Designing a minibinder against a 7-methyl-GTP pyrophosphatase

A tyrosine near the start of the chain, next to a proline in a helix, was the landmark of the binding site on this target, a 7-methyl-GTP pyrophosphatase from Planctomycetia. The binder was a helical protein of 89 residues.

Target sequence: MDLILASTSPYRRELLSRLRLPFHCLPPGVDEDAMHRLGLPPAELAGRLAEAKADAIARHHPGAVVIGSDQLVAFDGRVLGKPGSPDRAVEQLLTLSGREHELITALAVRLGDRLIRHTEVARLRFRPLSRPELERYVAADLPIDCAGSYKLESLGIALFDRIDCPDHTAIVGLPLIALTTILRDLGVSVP

Starting binder sequence: GSKGFFKKKLKKMSKEELKEMIREILAEEGVDSDKLADVMAELFLDYAEYGEDDVSNEEEFEEAFEELAKEELKEAKNDPFFGFFLLKR

Predicted structure:
Amino acid sequence: MDLILASTSPYRRELLSRLRLPFHCLPPGVDEDAMHRLGLPPAELAGRLAEAKADAIARHHPGAVVIGSDQLVAFDGRVLGKPGSPDRAVEQLLTLSGREHELITALAVRLGDRLIRHTEVARLRFRPLSRPELERYVAADLPIDCAGSYKLESLGIALFDRIDCPDHTAIVGLPLIALTTILRDLGVSVP
Amino acid sequence: GSKGFFKKKLKKMSKEELKEMIREILAEEGVDSDKLADVMAELFLDYAEYGEDDVSNEEEFEEAFEELAKEELKEAKNDPFFGFFLLKR
Repeated sequence: MDLILASTSPYRRELLSRLRLPFHCLPPGVDEDAMHRLGLPPAELAGRLAEAKADAIARHHPGAVVIGSDQLVAFDGRVLGKPGSPDRAVEQLLTLSGREHELITALAVRLGDRLIRHTEVARLRFRPLSRPELERYVAADLPIDCAGSYKLESLGIALFDRIDCPDHTAIVGLPLIALTTILRDLGVSVP
Repeated sequence: GSKGFFKKKLKKMSKEELKEMIREILAEEGVDSDKLADVMAELFLDYAEYGEDDVSNEEEFEEAFEELAKEELKEAKNDPFFGFFLLKR
């Protein structure tokens, strides 16, 4: 039984390698921008993207277990995009300041006609932060390519007063606890 | 030529050769990371074995190689932990 991760994310690859199973990574080729334009609720969008990635690979690999995943930053019921510039990063962070947002990580695992889905939600609460503080942060980390305008493993951790997540690997990009449960249910020995 | 040129050529290359080509592309993008280049080379090896391939000749190979490397870099930059690879651990 072949195991395929439908992703080119180095972080998801490293996370999956922790399970000590042989696997391969393939780019899924899904048009994510088209799906974002559908205006779906964030958790539904993440789930559909994860499933689309798994399906794109599974159609060419019958008999393989294929893992798809997607991660979105959600605030006030909406998906947050990348700011694209320092000024826009500061404005996005000002919107989030002192408030809670969600990091939604969706998982889809396909084996033949079987599809198993899971969605993990991390809740992240920003400190109340002033514009000068956020300008200093953005200058230091330059998070312009990051949805939510922060880099959690860099200085971005200093922006938060609470992160609540049952499975920290979901924050990185692949919820390993749920994935292990799914793989075991599919007959894969883990450990 | 016939399709499948990309995978056939990748299968004849060592990981070290792939990594060196990837490092050149990363350098053009302002990224200097041996760890990231190493992981990207592993992803290329997976593509060589299992990926789809509609490439027919050397000119298309060079374009496809660069496109795949840039896609992998884009995905790495999208992760909130991208700085980890830049620490050269």

Every structure and outcome here reflects a computer prediction, and none was measured at the bench. Each step changed the binder and was compared with the reference, the best design up to that point.

Step 1. E42G and D46N altered the binder's third helix, where Glu42 formed a salt bridge with target Arg13 and Asp46 hydrogen-bonded to target His24 and the backbone of Cys25. The pair was predicted to impair binding. The variant could not be placed reliably on the target, perhaps because it had lost acidic groups near Arg13 and glycine tends to loosen a helix.

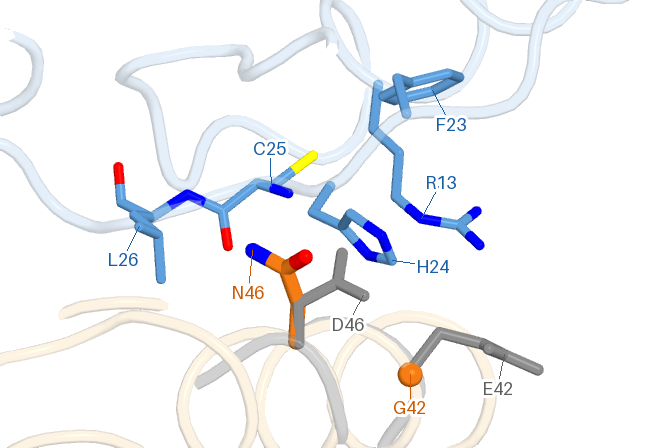
D46N and E42G near target Arg13, His24 and Cys25, overlaid on the earlier pose, with old side chains gray, new ones orange and target residues blue. Here and below, any dashes link polar atoms that lie close in one sampled model; only those that persist from model to model count as bonds in the text.

Step 2. L36Y replaced a leucine resting on target Pro10, and D46I replaced the aspartate bonded to His24 and Cys25. Binding was predicted to suffer, and no dependable pose emerged. Isoleucine cannot make side-chain hydrogen bonds, although the bulkier tyrosine may also have contributed.

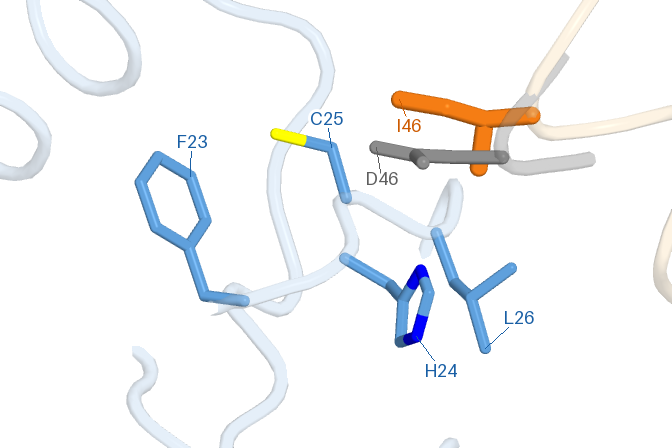
D46I beside target His24 and Cys25.

Step 3. V39Q changed a third-helix valine that lay against target Pro10, while D79I changed a loop aspartate against target Tyr11. Together they were predicted to impair binding. The binder's position became uncertain, so the cause was unclear; polar glutamine may have suited the proline ring poorly.

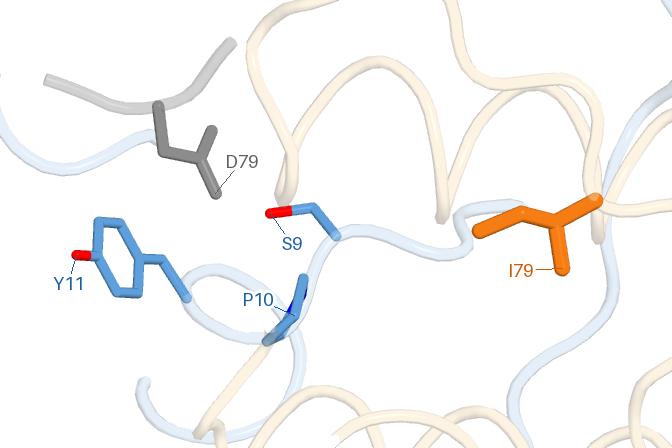
D79I near target Pro10 and Tyr11, overlaid on the earlier pose.

Step 4. G51V filled out a loop glycine that grazed target Leu26, and F85M replaced a fifth-helix ring lying on target Pro10 and Tyr11. The prediction was for impaired binding, with no trustworthy arrangement of the complex. Valine may have strained the loop, or flexible methionine may have covered those rings less well.

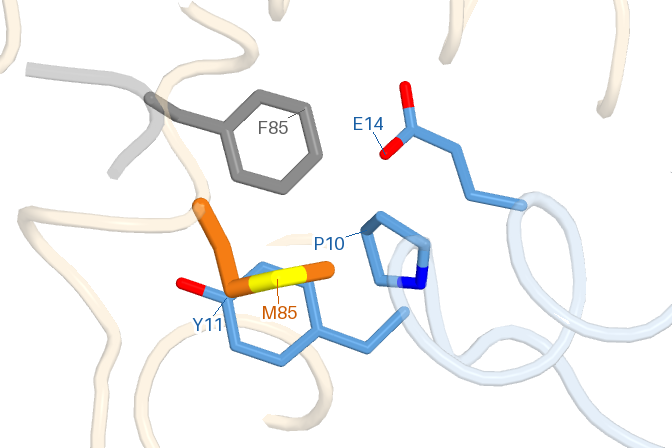
F85M near target Pro10 and Tyr11, overlaid on the earlier pose.

Step 5. L36I reshaped the leucine on target Pro10, and F82W enlarged a fifth-helix residue whose backbone bonded to target Tyr11. Predicted binding was essentially unchanged, so the starting design remained the reference. Ile36 made no lasting contact and Trp82 only brushed Tyr11. Gains elsewhere, including binder Pro80 against target Gln71, may have offset these losses.

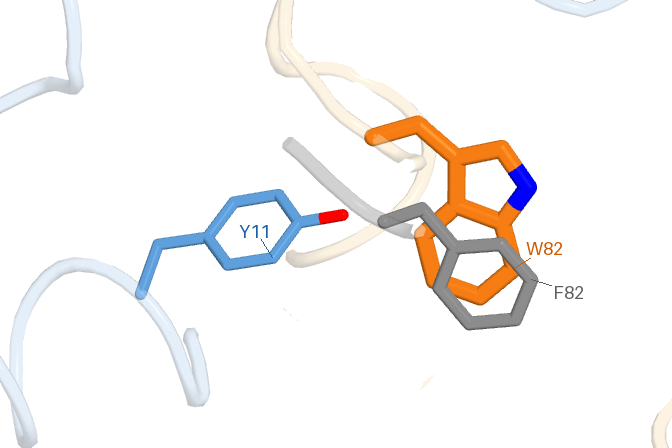
F82W beside target Tyr11.

Step 6. E75H replaced a fourth-helix glutamate that touched target Thr8 and Ser9 and lay near the like-charged Glu32. F81K replaced a loop phenylalanine nestled among target Tyr11, Glu153, Ile171 and Val172. These changes were predicted to impair binding, and the model settled on no clear pose. A charged lysine in that largely nonpolar pocket was a plausible cause.

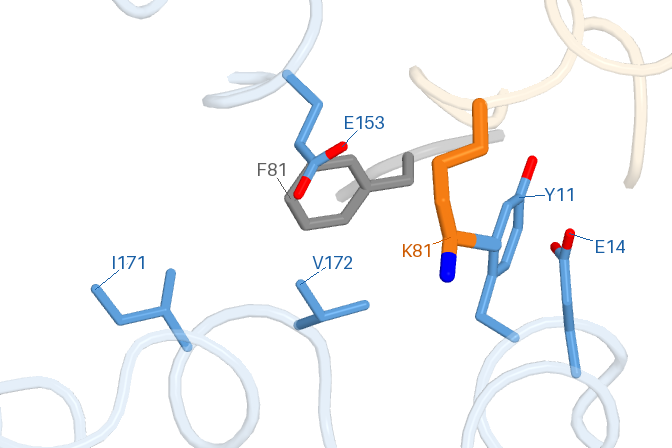
F81K among target Tyr11, Glu153, Ile171 and Val172.

Step 7. D46E lengthened the acid bonded to target His24 and Cys25, and E72Q neutralized a fourth-helix glutamate on target Thr8. Impaired binding was predicted, again without a reliable pose. Every replacement of Asp46 had fared poorly, suggesting that both its length and charge mattered, though each came with another change.

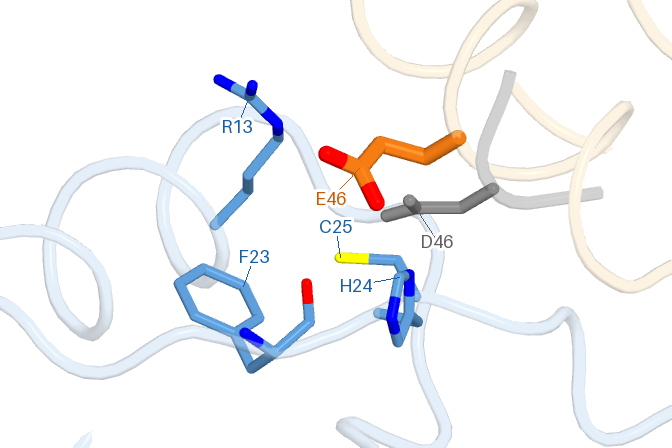
D46E beside target Arg13, His24 and Cys25.

Step 8. E72I replaced the glutamate on target Thr8, and P80R replaced a loop proline that only skimmed target Gln71, Lys151, Leu152, Glu153 and Ile171. The pair was predicted to improve binding greatly and became the reference. Ile72 covered both Thr8 and Pro10. Arg80 lay against target Leu103 and Tyr150, hydrogen-bonded to the backbone of Ala147, and paired its own backbone with that of Leu152. Arginine offers long reach and the backbone NH that proline lacks, while isoleucine suits a nonpolar surface, so both probably helped.

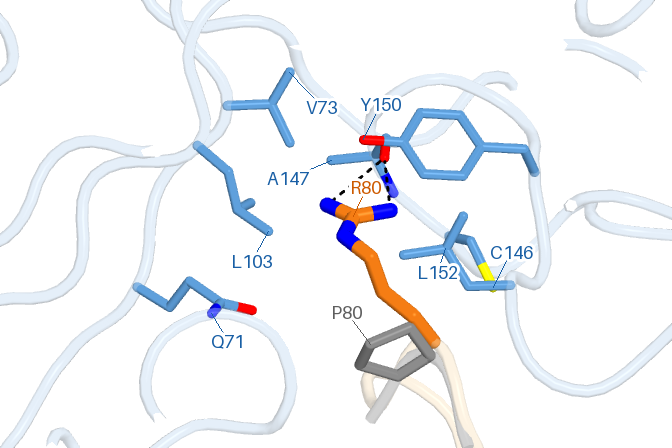
P80R among target Leu103, Ala147, Tyr150 and Leu152.

Step 9. L43F enlarged a third-helix leucine on target Arg13 and Cys25, and F82W replaced a ring that now made only glancing contact with target Tyr11 and Glu153. Binding was predicted to improve, and both changes were carried forward. Phe43 spread onto target Thr8, Ser9 and Pro10, Trp82 made a backbone bond to Tyr11, and binder Glu71 bonded to Thr8. Binder Leu36 left Pro10 and Glu42 lost its salt bridge. Fuller packing by Phe43 was the likelier benefit, since F82W had brought no net gain in step 5.

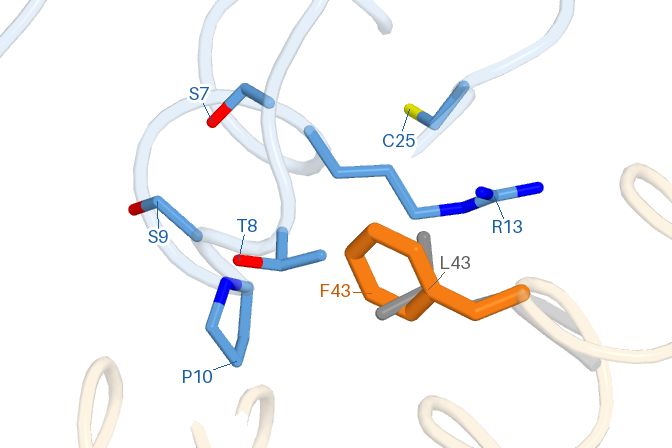
L43F among target Thr8, Ser9, Pro10, Arg13 and Cys25.

Step 10. In the fourth helix, L68D replaced a leucine on target Pro27, and E75I replaced the glutamate on target Thr8 and Ser9. Predicted binding stayed about level, and neither change was kept. Asp68 had no stable partner, whereas Ile75 retained the old contacts. Binder Glu71 left Thr8, but renewed packing by the third helix may have compensated.

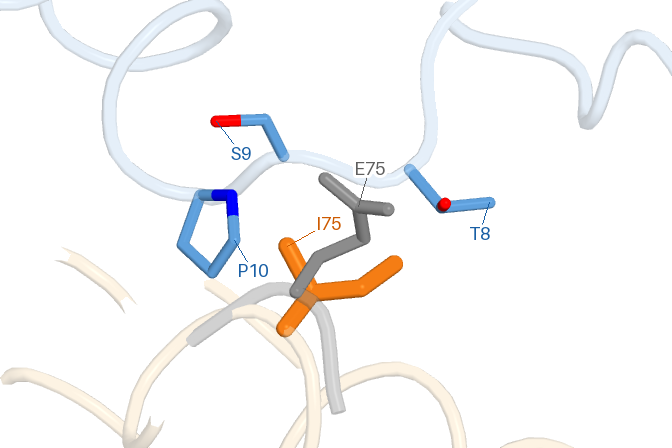
E75I beside target Thr8, Ser9 and Pro10.

Step 11. F43Q replaced the ring spanning target Thr8, Ser9, Pro10, Arg13 and Cys25, while G83D added an acid at a fifth-helix position without a regular partner. This was predicted to impair binding severely. Gln43 bonded to the Thr8 backbone but packed only against Arg13. Asp83 formed a salt bridge with target Lys151 and a backbone bond to Glu153, yet sat near the like-charged Asp141. The new polar bonds apparently could not repay the lost packing and the repulsion.

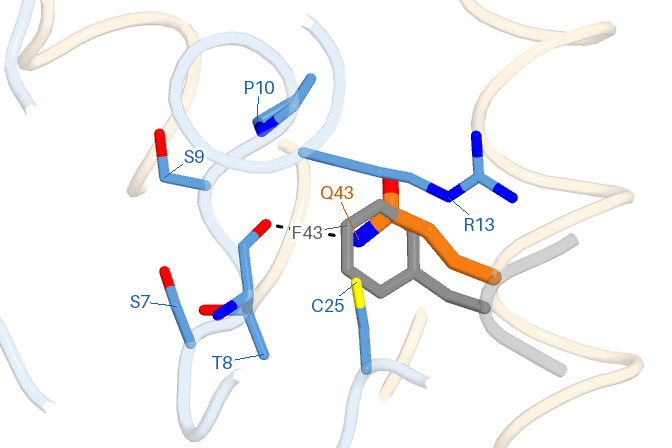
F43Q near target Thr8, Pro10, Arg13 and Cys25.

Step 12. F43L returned that same ring to leucine, and F81P replaced the phenylalanine that filled the target's Tyr11 pocket and bonded to Tyr11 through its backbone. A large loss of binding was predicted. Leu43 no longer reached Thr8 or Ser9, and Pro81 lost the backbone bond along with target Leu152 and Ile171. Leucine had served adequately in step 8, so the proline probably accounted for much of the decline.

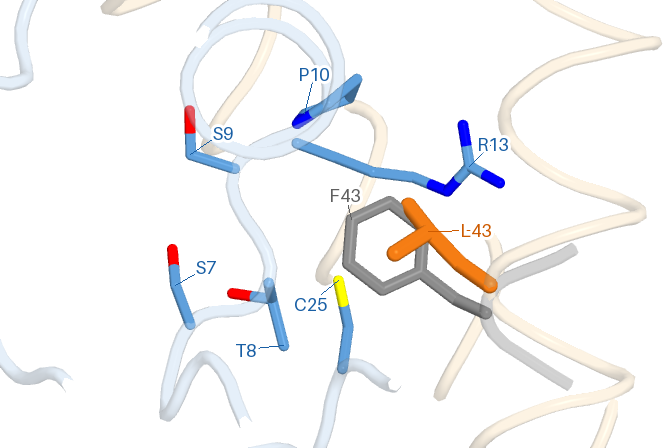
F43L near target Thr8, Pro10, Arg13 and Cys25.

Step 13. V39Y enlarged the valine on target Pro10, and W82V shrank the residue whose backbone bonded to target Tyr11. The changes were predicted to impair binding. Tyr39 packed against Pro10 and Arg13 and bonded to the backbone of Thr8 and Ser9, while binder Phe43 moved off Pro10 and Arg13 toward Leu26 and Pro27. Val82 lost the bond to Tyr11. The tyrosine seemed to have crowded its neighbor out of place.

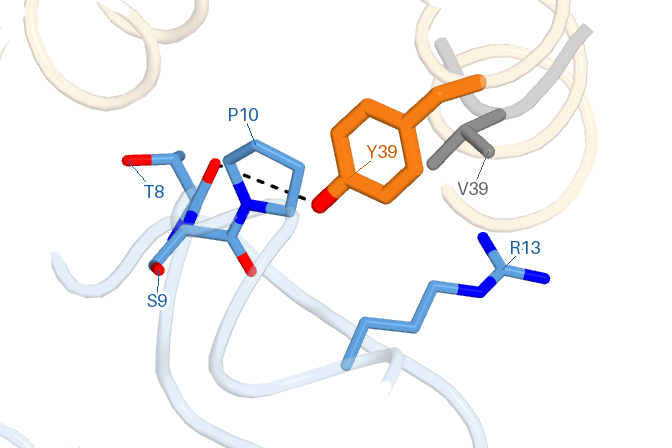
V39Y among target Thr8, Ser9, Pro10 and Arg13.

Step 14. G51K replaced the loop glycine grazing target Leu26, and F81W enlarged the ring in the target's Tyr11 pocket. Here the model predicted impaired binding. Trp81 kept the old contacts and added a bond to the Ile171 backbone, while Lys51 found no partner. Binder Glu52, Leu68 and Glu71 lost contacts with target His60, Pro27 and Thr8, respectively. Losing the glycine may have disturbed its loop, as in step 4, or the larger ring may have shifted the binder.

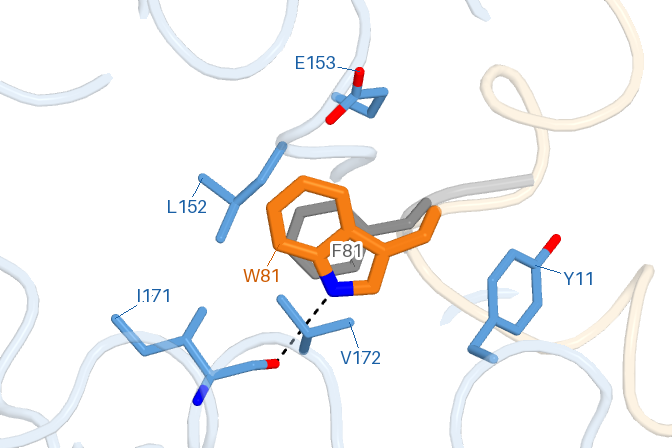
F81W among target Tyr11, Leu152, Glu153, Ile171 and Val172.

Step 15. M21R changed a second-helix methionine with no persistent target contact, and D79S shortened the loop aspartate on target Tyr11. The pair was predicted to improve binding and became the reference. Arg21 also stayed clear of the target and Ser79 still touched Tyr11, so the contacts did not explain the gain.

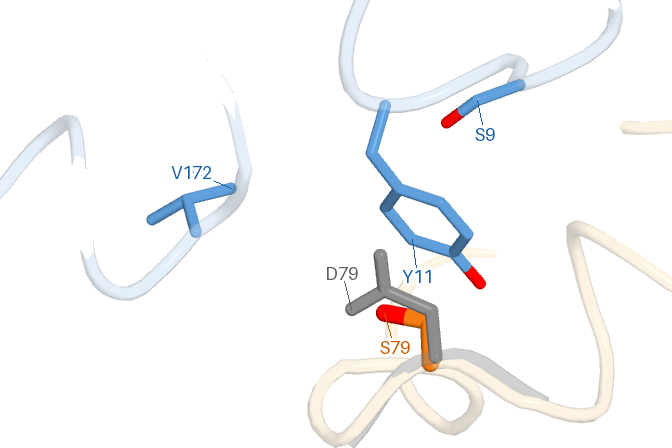
D79S near target Ser9, Tyr11 and Val172.

Step 16. F81N replaced the phenylalanine in the target's Tyr11 pocket, and F84Y added a hydroxyl to a fifth-helix ring that lightly touched target Tyr11 and Glu153. Little difference in binding was predicted, and the reference stood. Asn81 lost Leu152 and Ile171 but kept the backbone bond to Tyr11 and gained a bond to the Val172 backbone. Tyr84 settled against Tyr11. A ring at position 81 thus appeared dispensable, at least alongside Tyr84.

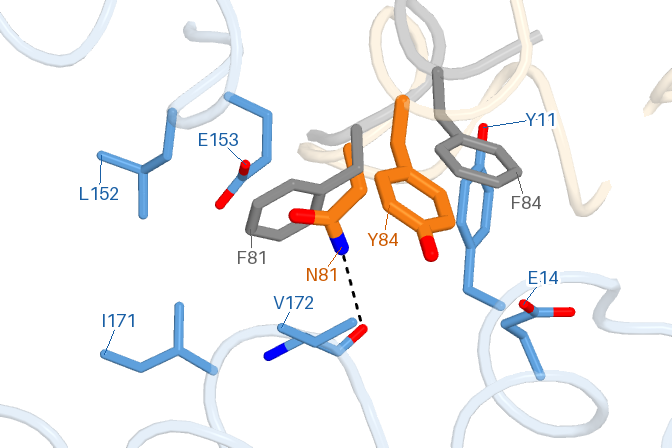
F81N and F84Y near target Tyr11, Glu153 and Val172.

The best design came from step 15 and carried M21R, L43F, E72I, D79S, P80R and F82W. It was predicted to bind far better than the starting design, with a confidently modelled interface.

Final binder sequence: GSKGFFKKKLKKMSKEELKERIREILAEEGVDSDKLADVMAEFFLDYAEYGEDDVSNEEEFEEAFEELAKEILKEAKNSRFWGFFLLKR

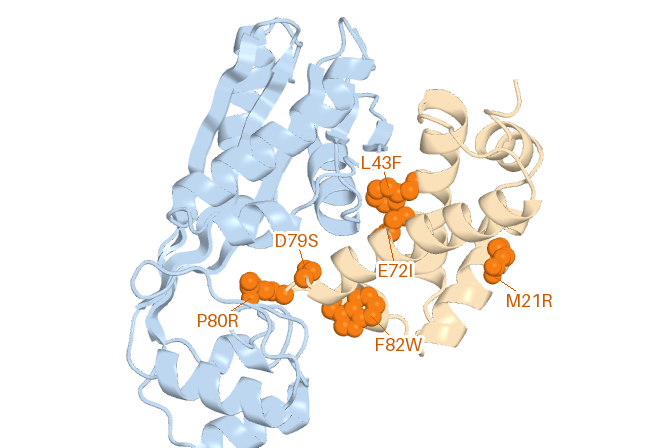
The final complex, with the target pale blue, the binder pale orange and side chains that differ from the start as orange spheres.

Since changes always came in pairs, their individual roles remained inferences. The predictions favored nonpolar cover over the target's Thr8 and Pro10, supplied by a compact binder Val39, an aromatic Phe43 and a branched Ile72, with Phe85 spanning Pro10 and Tyr11. They favored a short acid, Asp46, facing target Arg13, His24 and Cys25. In the binder's loop they favored a small Ser79 and a long Arg80 that reached target Ala147 and Tyr150 and paired backbones with Leu152. Position 81 did best with phenylalanine or, alongside Tyr84, asparagine, both of which kept the backbone bond to target Tyr11, as did the neighboring Trp82.

The predictions argued against replacing binder Asp46 or Gly51, enlarging Val39, shrinking Phe43 or making it polar, placing an acid at position 83, and putting lysine, proline or possibly tryptophan at position 81. Extra hydrogen bonds were not favored when they came at the expense of established packing.